A lysine just beyond the last helix of the target, an eL8/eL30/eS12/Gadd45 domain-containing ribosomal protein from Lactobacillales, sat among tyrosine, glutamate and leucine side chains of the starting antibody Fv. The structures and binding effects described here are plausible, but they were computed and never measured.

Target sequence: MSKYVKYLQLMGLAQRAGKLLSGTEGVMKALRSGQVRLVIAAEDLSESARRNLEAKCQQANVAFMQLATSEEISQALGKKRSVLALTDQGFAKSFLKSKGHTTMQ

Starting Fv: VH: QVQLVQSGAEVKKPGASVKVSCKASGYDLTYLYIHWVRQAPGQGLEWIGEFDVFFGDVNYNEKFKSKATMTVDTSTNTAYMELSSLRSEDTAVYYCASSPIPGEGTGMAYWGQGTLVTVSS VL: DIQMTQSPSSLSASVGDRVTITCSASSSVNYLYWYQQKPGKAPKLLIYDASNLASGVPSRFSGSGSGTDYTFTISSLQPEDIATYYCQQDNLDSYTFGQGTKVEIK

Predicted structure:
């Protein structure tokens, strides 16, 4: 079982709700306009791309995290993506607050 | 629109327990944060804890960790809070509140009507 | 834990007056909210993320601030604004309400 199953489900939900932007160019544009609450990048993003993206998030005072592979993210969103942005506080909060989440028994 | 309807007022003796219910309608409980907040007579608001239903995480205010137990039943779309070892100082109105659905849930946007719990000998 | 201190504890003002309430945090907070509570009623969210009006909230209410210092303003006090107002912080780990500010009409 992927340890990211609930995160990936949440990405799909955020996209259907119109609260997720994806793709590096779109995310960079949204960061400049102040729309972004959280940036998520794939764990397999190249080191130079990660450093550039993380620096832009820091300049914009926007949280940055990495989770899942580009393939897993792409399957969750239904298109080839390795970078996404959440534009909604509620969704961003859910990703950021996740700690040790497992199936409850 | 999320609606939260709480169970009715309770009168309890010191040492007893009470379980307050909070039934959500208009939205699936799974996609809510459920908060419990109390207000003693003439006093301010006091946060008891938060249930992140989607991830199944419970986060208590340290003051209430040994007093309150929060649970959910997603099959009935209902959240619960049980208060144990009641004392007179636990007399208060207890609210459930929600940060409903990601995308619309910022702050405690929806509140139940409150449940008065009176603890007296 | 983050402590939230509101000032003043109470105030009395005339209809049409500008009312200002401050909320000071013991350390920087992630998200700040303002609530209105009328006697016998549940609180009502007015302002989220420091400065955004909740749906259906009149434009005479506003909020500003960042870090540790936040301000809530009623630009022209109306009779229906008699209530207690609370700030509340969300640091993703815990929630803390201020002690409340009771607003009355002279």
């Amino acid at each position: 079982m992927s340890k990211y199953v609930k995160y990936l489900q949440l990405m799909g939900l955020a996209q259907r709700a119109g609260k997720l932007l994806s793709g590096t160019e779109g995310v960079m544009k949204a960061l400049r306009s102040g729309q972004v609450r959280l940036v998520i990048a794939a764990e397999d993003l190249s080191e130079s791309a990660r450093r550039n993206l993380e620096a832009k998030c820091q300049q914009a005072n926007v949280a940055f995290m990495q989770l899942a592979t580009s393939e897993e993210i792409s399957q969750a969103l239904g298109k080839k993506r390795s970078v996404l942005a959440l534009t909604d506080q509620g969704f961003a909060k859910s990703f950021l607050k996740s700690k040790g989440h497992t199936t409850m028994q | 629109q999320v609606q939260l309807v709480q169970s009715g007022a309770e009168v309890k003796k010191p040492g007893a327990s009470v379980k307050v219910s909070c039934k959500a309608s208009g939205y699936d409980l799974t996609y809510l944060y459920i908060h419990w907040v109390r207000q003693a007579p003439g006093q301010g608001l006091e946060w008891i804890g938060e249930f992140d239903v989607f991830f199944g995480d419970v986060n208590y205010n340290e003051k209430f960790k040994s007093k309150a137990t929060m649970t959910v039943d997603t099959s009935t779309n209902t959240a619960y809070m049980e208060l144990s070892s009641l004392r007179s100082e636990d007399t208060a109105v207890y609210y459930c509140a929600s940060s409903p659905i990601p995308g619309e849930g910022t702050g405690m946007a929806y509140w139940g009507q409150g449940t008065l719990v009176t603890v007296s000998s | 834990d983050i402590q939230m201190t509101q000032s003043p504890s109470s105030l009395s003002a005339s209809v049409g007056d500008r009312v200002t309430i401050t909320c000071s945090a013991s350390s920087s907070v992630n998200y700040l909210y303002w609530y209105q509570q009328k006697p016998g009623k549940a609180p009502k969210l007015l302002i989220y993320d420091a400065s955004n009006l909740a749906s259906g909230v009149p434009s005479r209410f506003s909020g500003s601030g960042s870090g540790t210092d936040y301000t809530f303003t009623i630009s022209s006090l109306q009779p229906e604004d008699i209530a207690t107002y609370y700030c509340q912080q969300d640091n993703l780990d815990s929630y803390t309400f201020g002690q409340g500010t009771k607003v009355e009409i002279k």

Numbering runs sequentially along each chain, and residues without a heavy-chain or light-chain label belong to the target. That lysine, Lys97, formed a salt bridge with heavy-chain Glu50, while nearby Lys93 paired with light-chain Asp90. Heavy-chain Phe54 and Phe55 lay against Lys6 and Leu10 on the first helix. This Fv was the initial parent sequence, against which designs were compared until one replaced it.

The first design combined heavy-chain F55Y and G56D with light-chain L92I, and was predicted to destabilize the complex severely. No reliable pose emerged. The original phenylalanine had nestled among Lys6, Leu10, Ser94, Ser98 and His101, and the leucine against Lys93 and Lys97. An added hydroxyl or altered branching may have fitted poorly, as may a side chain replacing the CDR-H2 glycine.

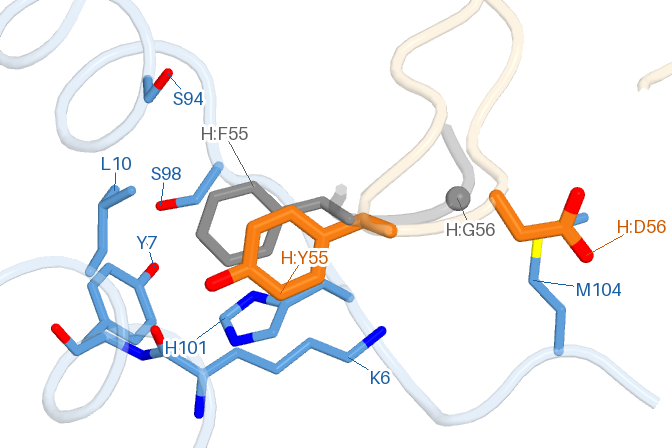
Heavy-chain F55Y and G56D laid onto the parent pose near Lys6, Leu10 and His101, with old side chains gray, new ones orange and target residues blue. Only one of the repeated predictions is pictured each time, with dashes for its possible hydrogen bonds; the text counts only contacts that most of the models share.

With heavy-chain D57S, P102Q and G103A, the modelled interaction became much weaker. The proline had rested on Phe91, and the glycine had grazed Asp88 and Phe91. The variant could not be placed with confidence, so a disturbed CDR-H3 conformation was only one possible explanation.

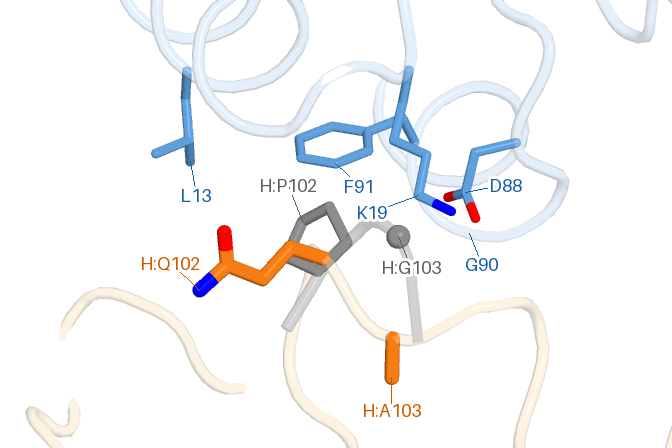
Heavy-chain P102Q and G103A near Lys19, Asp88 and Phe91.

Heavy-chain P102E with light-chain D93S was computed to be highly favorable. The glutamate kept the proline's packing on Phe91 and added a salt bridge to Lys19, despite the like charge of Asp88 close by. Heavy-chain Ile101 gained backbone hydrogen bonds to Phe91 and Ser94, suggesting a better seated CDR-H3. The light-chain substitution gave up only a glancing contact with Lys97, though its share of the effect was unknown. This became the parent sequence.

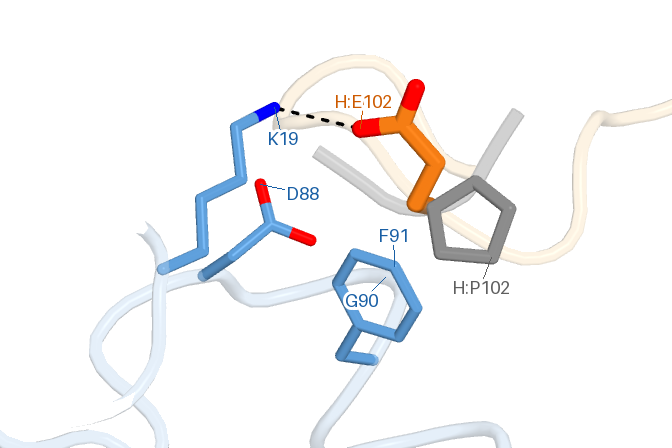
Heavy-chain P102E beside Lys19, Asp88 and Phe91.

Heavy-chain Y33F and M108F were together predicted to diminish binding sharply. Without its hydroxyl, the first residue lost its hydrogen bond to Ser94, and it also left Lys97. The Lys19 salt bridge disappeared too. Neither residue at heavy-chain position 108 steadily touched the target, so any effect there was presumably indirect.

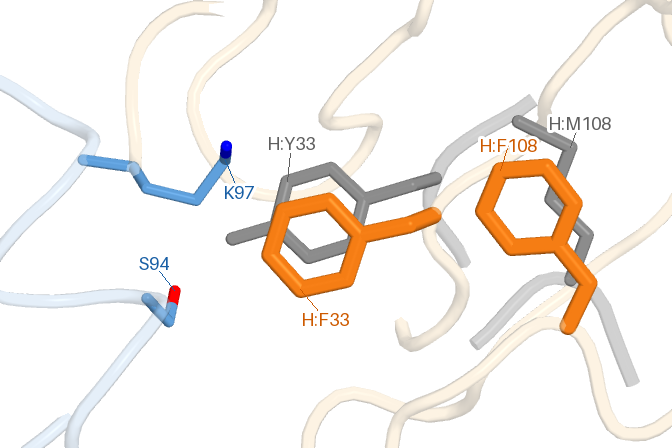
Heavy-chain Y33F and M108F, with Ser94 and Lys97.

Next came light-chain Y31I, D49G and L92W, predicted to be very damaging. The tyrosine had covered Gln89 and Lys93, whereas isoleucine hardly reached Gln89. Glycine removed the aspartate's hydrogen bond to Gln89, and tryptophan retained Lys93 and Leu96 but lost Lys97. Together they appeared to loosen the hold on the last helix.

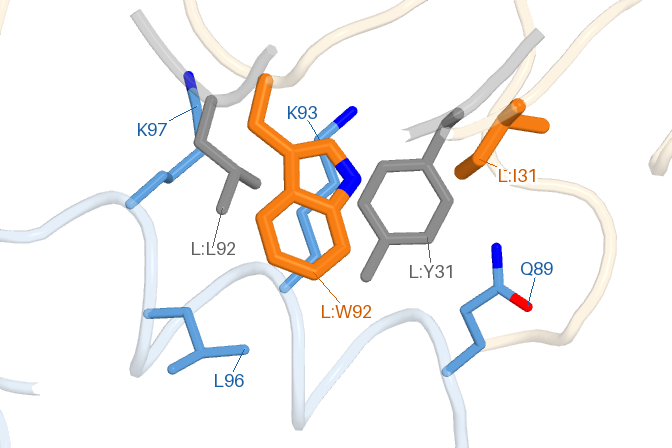
Light-chain L92W and Y31I near Gln89, Lys93, Leu96 and Lys97.

Heavy-chain L29I, D57S and A109Q were predicted to stabilize the complex. Only the serine touched the target, exchanging the aspartate's packing on His101 for packing on Lys99 and a hydrogen bond to its backbone. Heavy-chain Gly56 and Val58 gained backbone pairing with Thr103 and His101, respectively. A small polar residue may have let the target's tail settle along CDR-H2, although the other substitutions could have contributed. All three were carried into the new parent sequence.

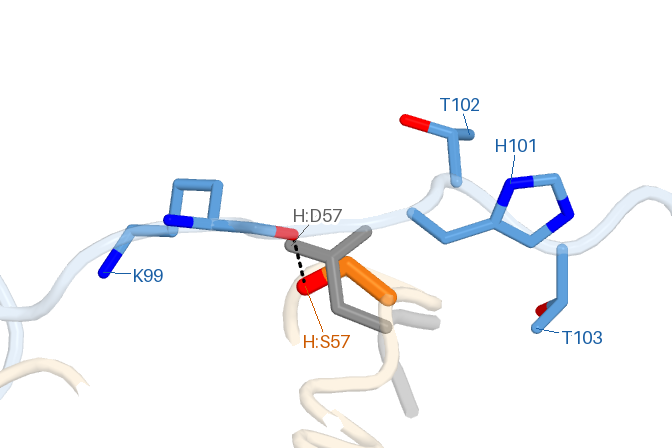
Heavy-chain D57S beside Lys99, His101 and Thr103.

The combination of heavy-chain Y33H, F55D and S57Q was computed to be strongly unfavorable. Histidine preserved the bond to Ser94 but not the packing on Lys97, and glutamine lost the serine's bond to the Lys99 backbone. Aspartate kept only Lys6 from the phenylalanine's former neighbors, Lys6, Tyr7, Leu10 and Lys99. A short carboxylate was probably a poor match for this partly hydrophobic surface, even with lysines nearby.

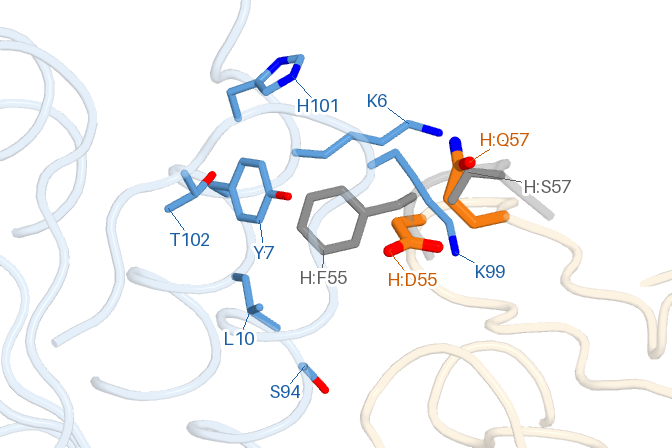
Heavy-chain F55D and S57Q near Lys6, Tyr7, Leu10 and Lys99.

Pairing heavy-chain D52W with light-chain Y31I made the modelled interaction far weaker. Tryptophan traded a salt bridge with Lys99 for packing on Ser94, Lys97 and His101. Its bulk may have displaced neighbors, since heavy-chain Phe55 lost Leu10 and Lys99. The isoleucine touched Lys93 but no longer covered Gln89.

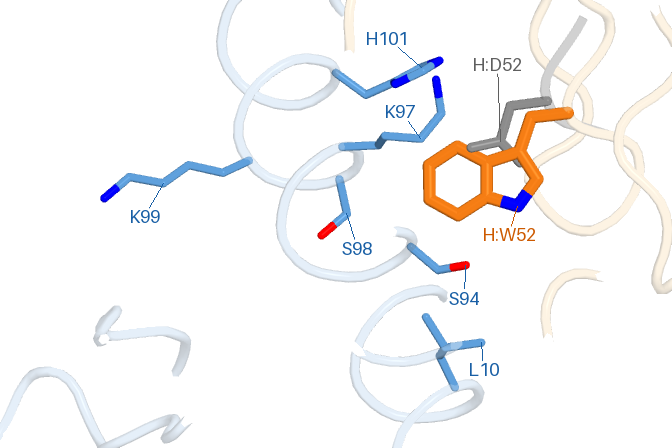
Heavy-chain D52W among Ser94, Lys97, Lys99 and His101.

Heavy-chain Y31N with S57L was predicted to diminish binding. Asparagine only brushed Leu13, where tyrosine had packed. Leucine, having no hydroxyl for the Lys99 backbone, lay against His101 instead. The Lys99 salt bridge and the backbone pairing with Thr103 were lost, consistent with a looser tail.

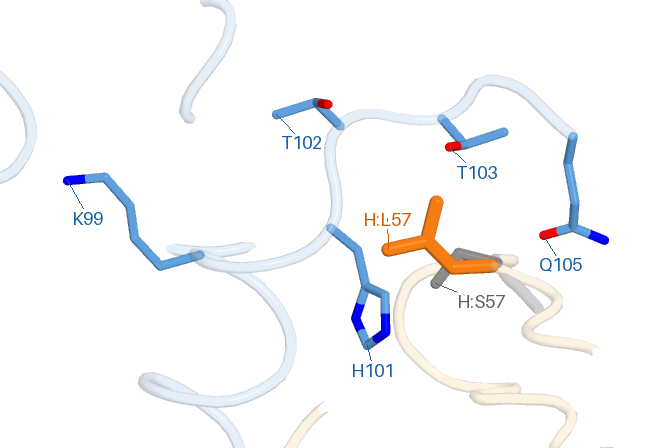
Heavy-chain S57L near Lys99, His101 and Thr103.

Heavy-chain Y31R with S57D was predicted to be tolerated, with essentially no change. Arginine still packed on Leu13, plausibly through its long aliphatic stem. Aspartate hydrogen-bonded to the backbone of Gly100, His101 and Thr102, perhaps offsetting the loss of the Lys99 salt bridge and some backbone contacts. The parent sequence was retained.

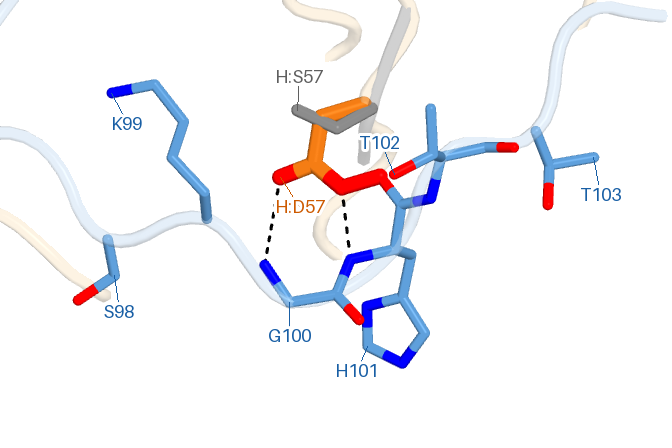
Heavy-chain S57D alongside Gly100, His101 and Thr102.

Heavy-chain I101V with light-chain L92Y and Y95I was predicted to destabilize the complex greatly. Valine kept the backbone bonds to Phe91 and Ser94, so the visible losses lay mainly elsewhere. The new tyrosine gave up the leucine's packing on Lys93 and backbone pairing with Ser98, while the isoleucine could not replace the old tyrosine's hydrogen bond to Lys97.

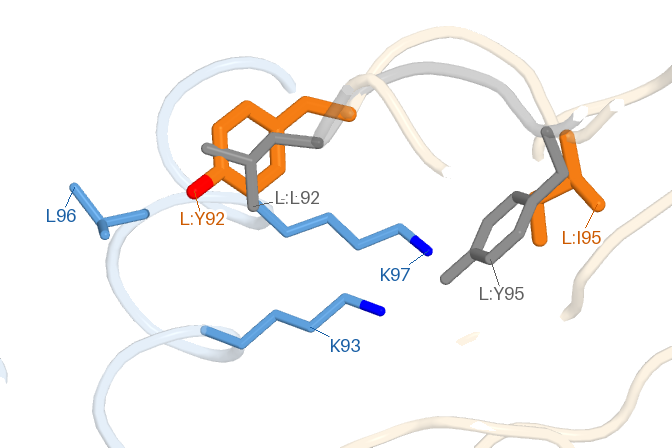
Light-chain L92Y and Y95I near Lys93, Leu96 and Lys97.

A design carrying heavy-chain F55I, E102V and G103N was computed to be very unfavorable. Isoleucine held Lys6 and Tyr7 but fell short of Leu10 and Lys99. Valine stayed on Phe91 without a charge for Lys19. Asparagine kept the backbone bond to Asp88 but lost that to Gly90, possibly because the loop needed glycine's conformational freedom.

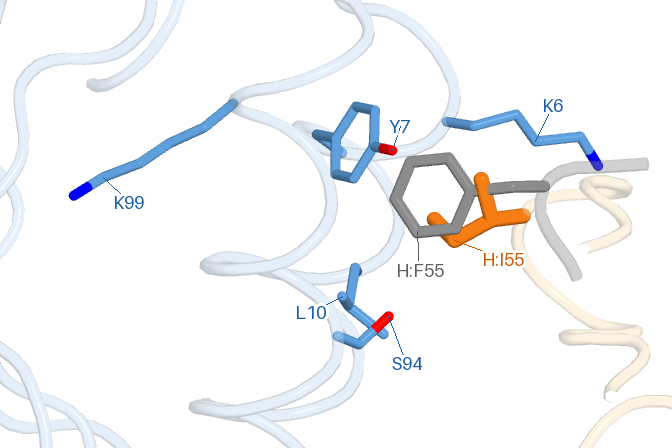
Heavy-chain F55I near Lys6, Tyr7, Leu10 and Lys99.

The modelled interaction also weakened greatly with heavy-chain V58T and light-chain Y33F and S93P. The valine had paired with the His101 backbone and packed on Thr103, the tyrosine had hydrogen-bonded to Lys93, and the serine had skimmed Ser98. Phenylalanine could not make that bond to Lys93, and proline may have strained CDR-L3, but without a dependable pose the cause remained open.

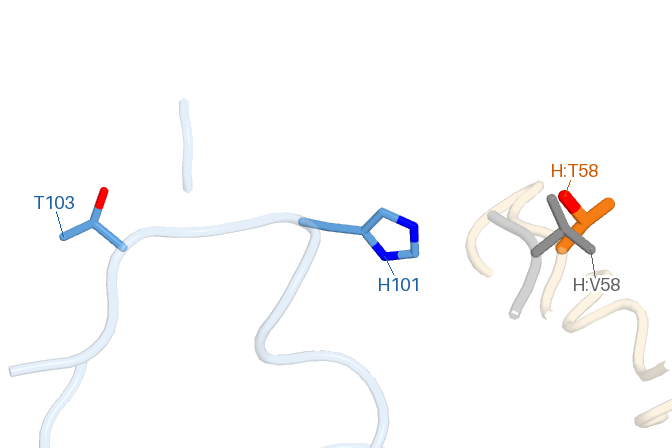
Heavy-chain V58T near His101 and Thr103.

Heavy-chain Y33K and G103L were predicted to be severely damaging. Again no trustworthy pose was found. Lysine would have put a positive charge beside Lys97, and leucine would have added bulk where glycine's backbone met Asp88 and Gly90.

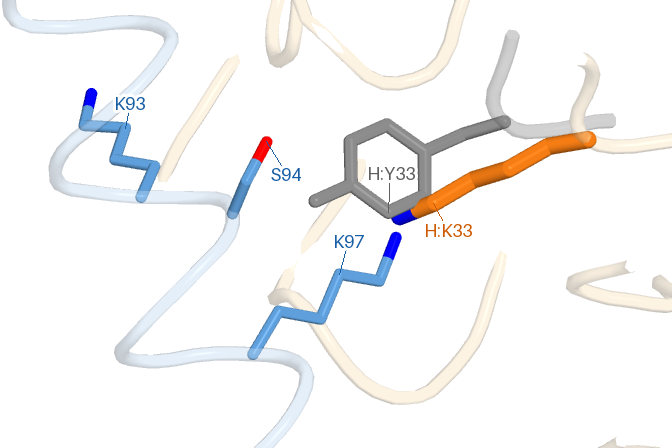
Heavy-chain Y33K near Lys93, Ser94 and Lys97.

Heavy-chain Y31F, Y33H and E102P were predicted to diminish binding substantially. Phenylalanine maintained the packing on Leu13, but histidine scarcely met Ser94 and lost Lys97. The restored proline touched Phe91 without bridging to Lys19. The latter two substitutions seemed the likelier causes.

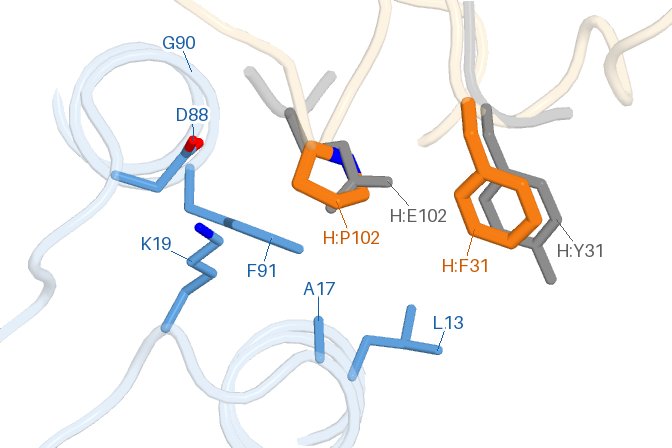
Heavy-chain E102P and Y31F near Leu13, Lys19 and Phe91.

Heavy-chain Y33E and F51T with light-chain Y95D were computed to be unfavorable. Glutamate gained a salt bridge to Lys97 but lost the tyrosine's bond to Ser94. Threonine gave up the phenylalanine's packing on Thr103, and aspartate, shorter than the tyrosine it replaced, no longer reached Lys97. The added charge pairing apparently could not cover these losses.

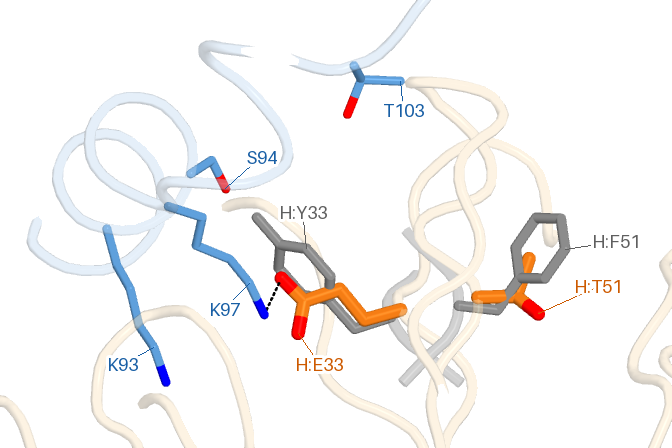
Heavy-chain Y33E and F51T near Ser94, Lys97 and Thr103.

The best design overall was the sixth, which carried heavy-chain L29I, D57S, P102E and A109Q with light-chain D93S. It had a confidently modelled interface and was predicted to bind far better than the starting Fv.

Final Fv: VH: QVQLVQSGAEVKKPGASVKVSCKASGYDITYLYIHWVRQAPGQGLEWIGEFDVFFGSVNYNEKFKSKATMTVDTSTNTAYMELSSLRSEDTAVYYCASSPIEGEGTGMQYWGQGTLVTVSS VL: DIQMTQSPSSLSASVGDRVTITCSASSSVNYLYWYQQKPGKAPKLLIYDASNLASGVPSRFSGSGSGTDYTFTISSLQPEDIATYYCQQDNLSSYTFGQGTKVEIK

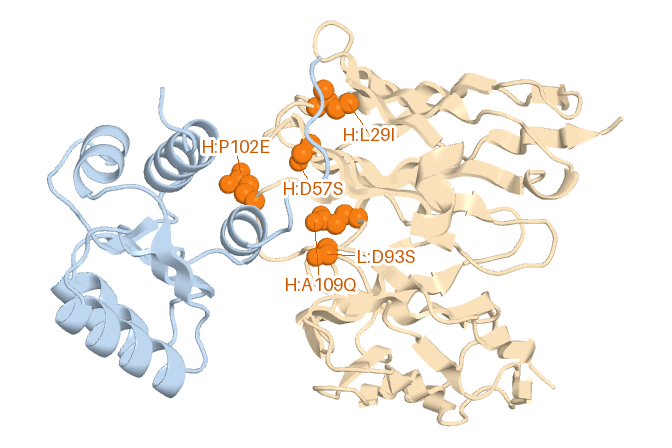
The final complex, with the target pale blue, the binder pale orange and side chains that differ from the start as orange spheres.

For this target, the predictions favored carboxylates placed to meet its basic residues: heavy-chain Glu102 for Lys19, Glu50 for Lys97, Asp52 for Lys99 and Glu104 for Arg37, and light-chain Asp90 for Lys93. The first helix suited heavy-chain Phe54 and Phe55 over Lys6 and Leu10, with a large side chain at heavy-chain position 31 covering Leu13. Around the last helix, the models preferred tyrosines at heavy-chain position 33 and light-chain positions 31, 33 and 95, together with light-chain Leu92.

Backbone contacts favored glycine at heavy-chain positions 56 and 103 and a small polar residue, serine or aspartate, at heavy-chain position 57. The changes to avoid were removing tyrosine hydroxyls that bonded to the target, crowding those glycines, and trading well-placed aromatic rings or salt bridges for mere charge or bulk. Because every design combined substitutions, these preferences for individual positions remained inferences.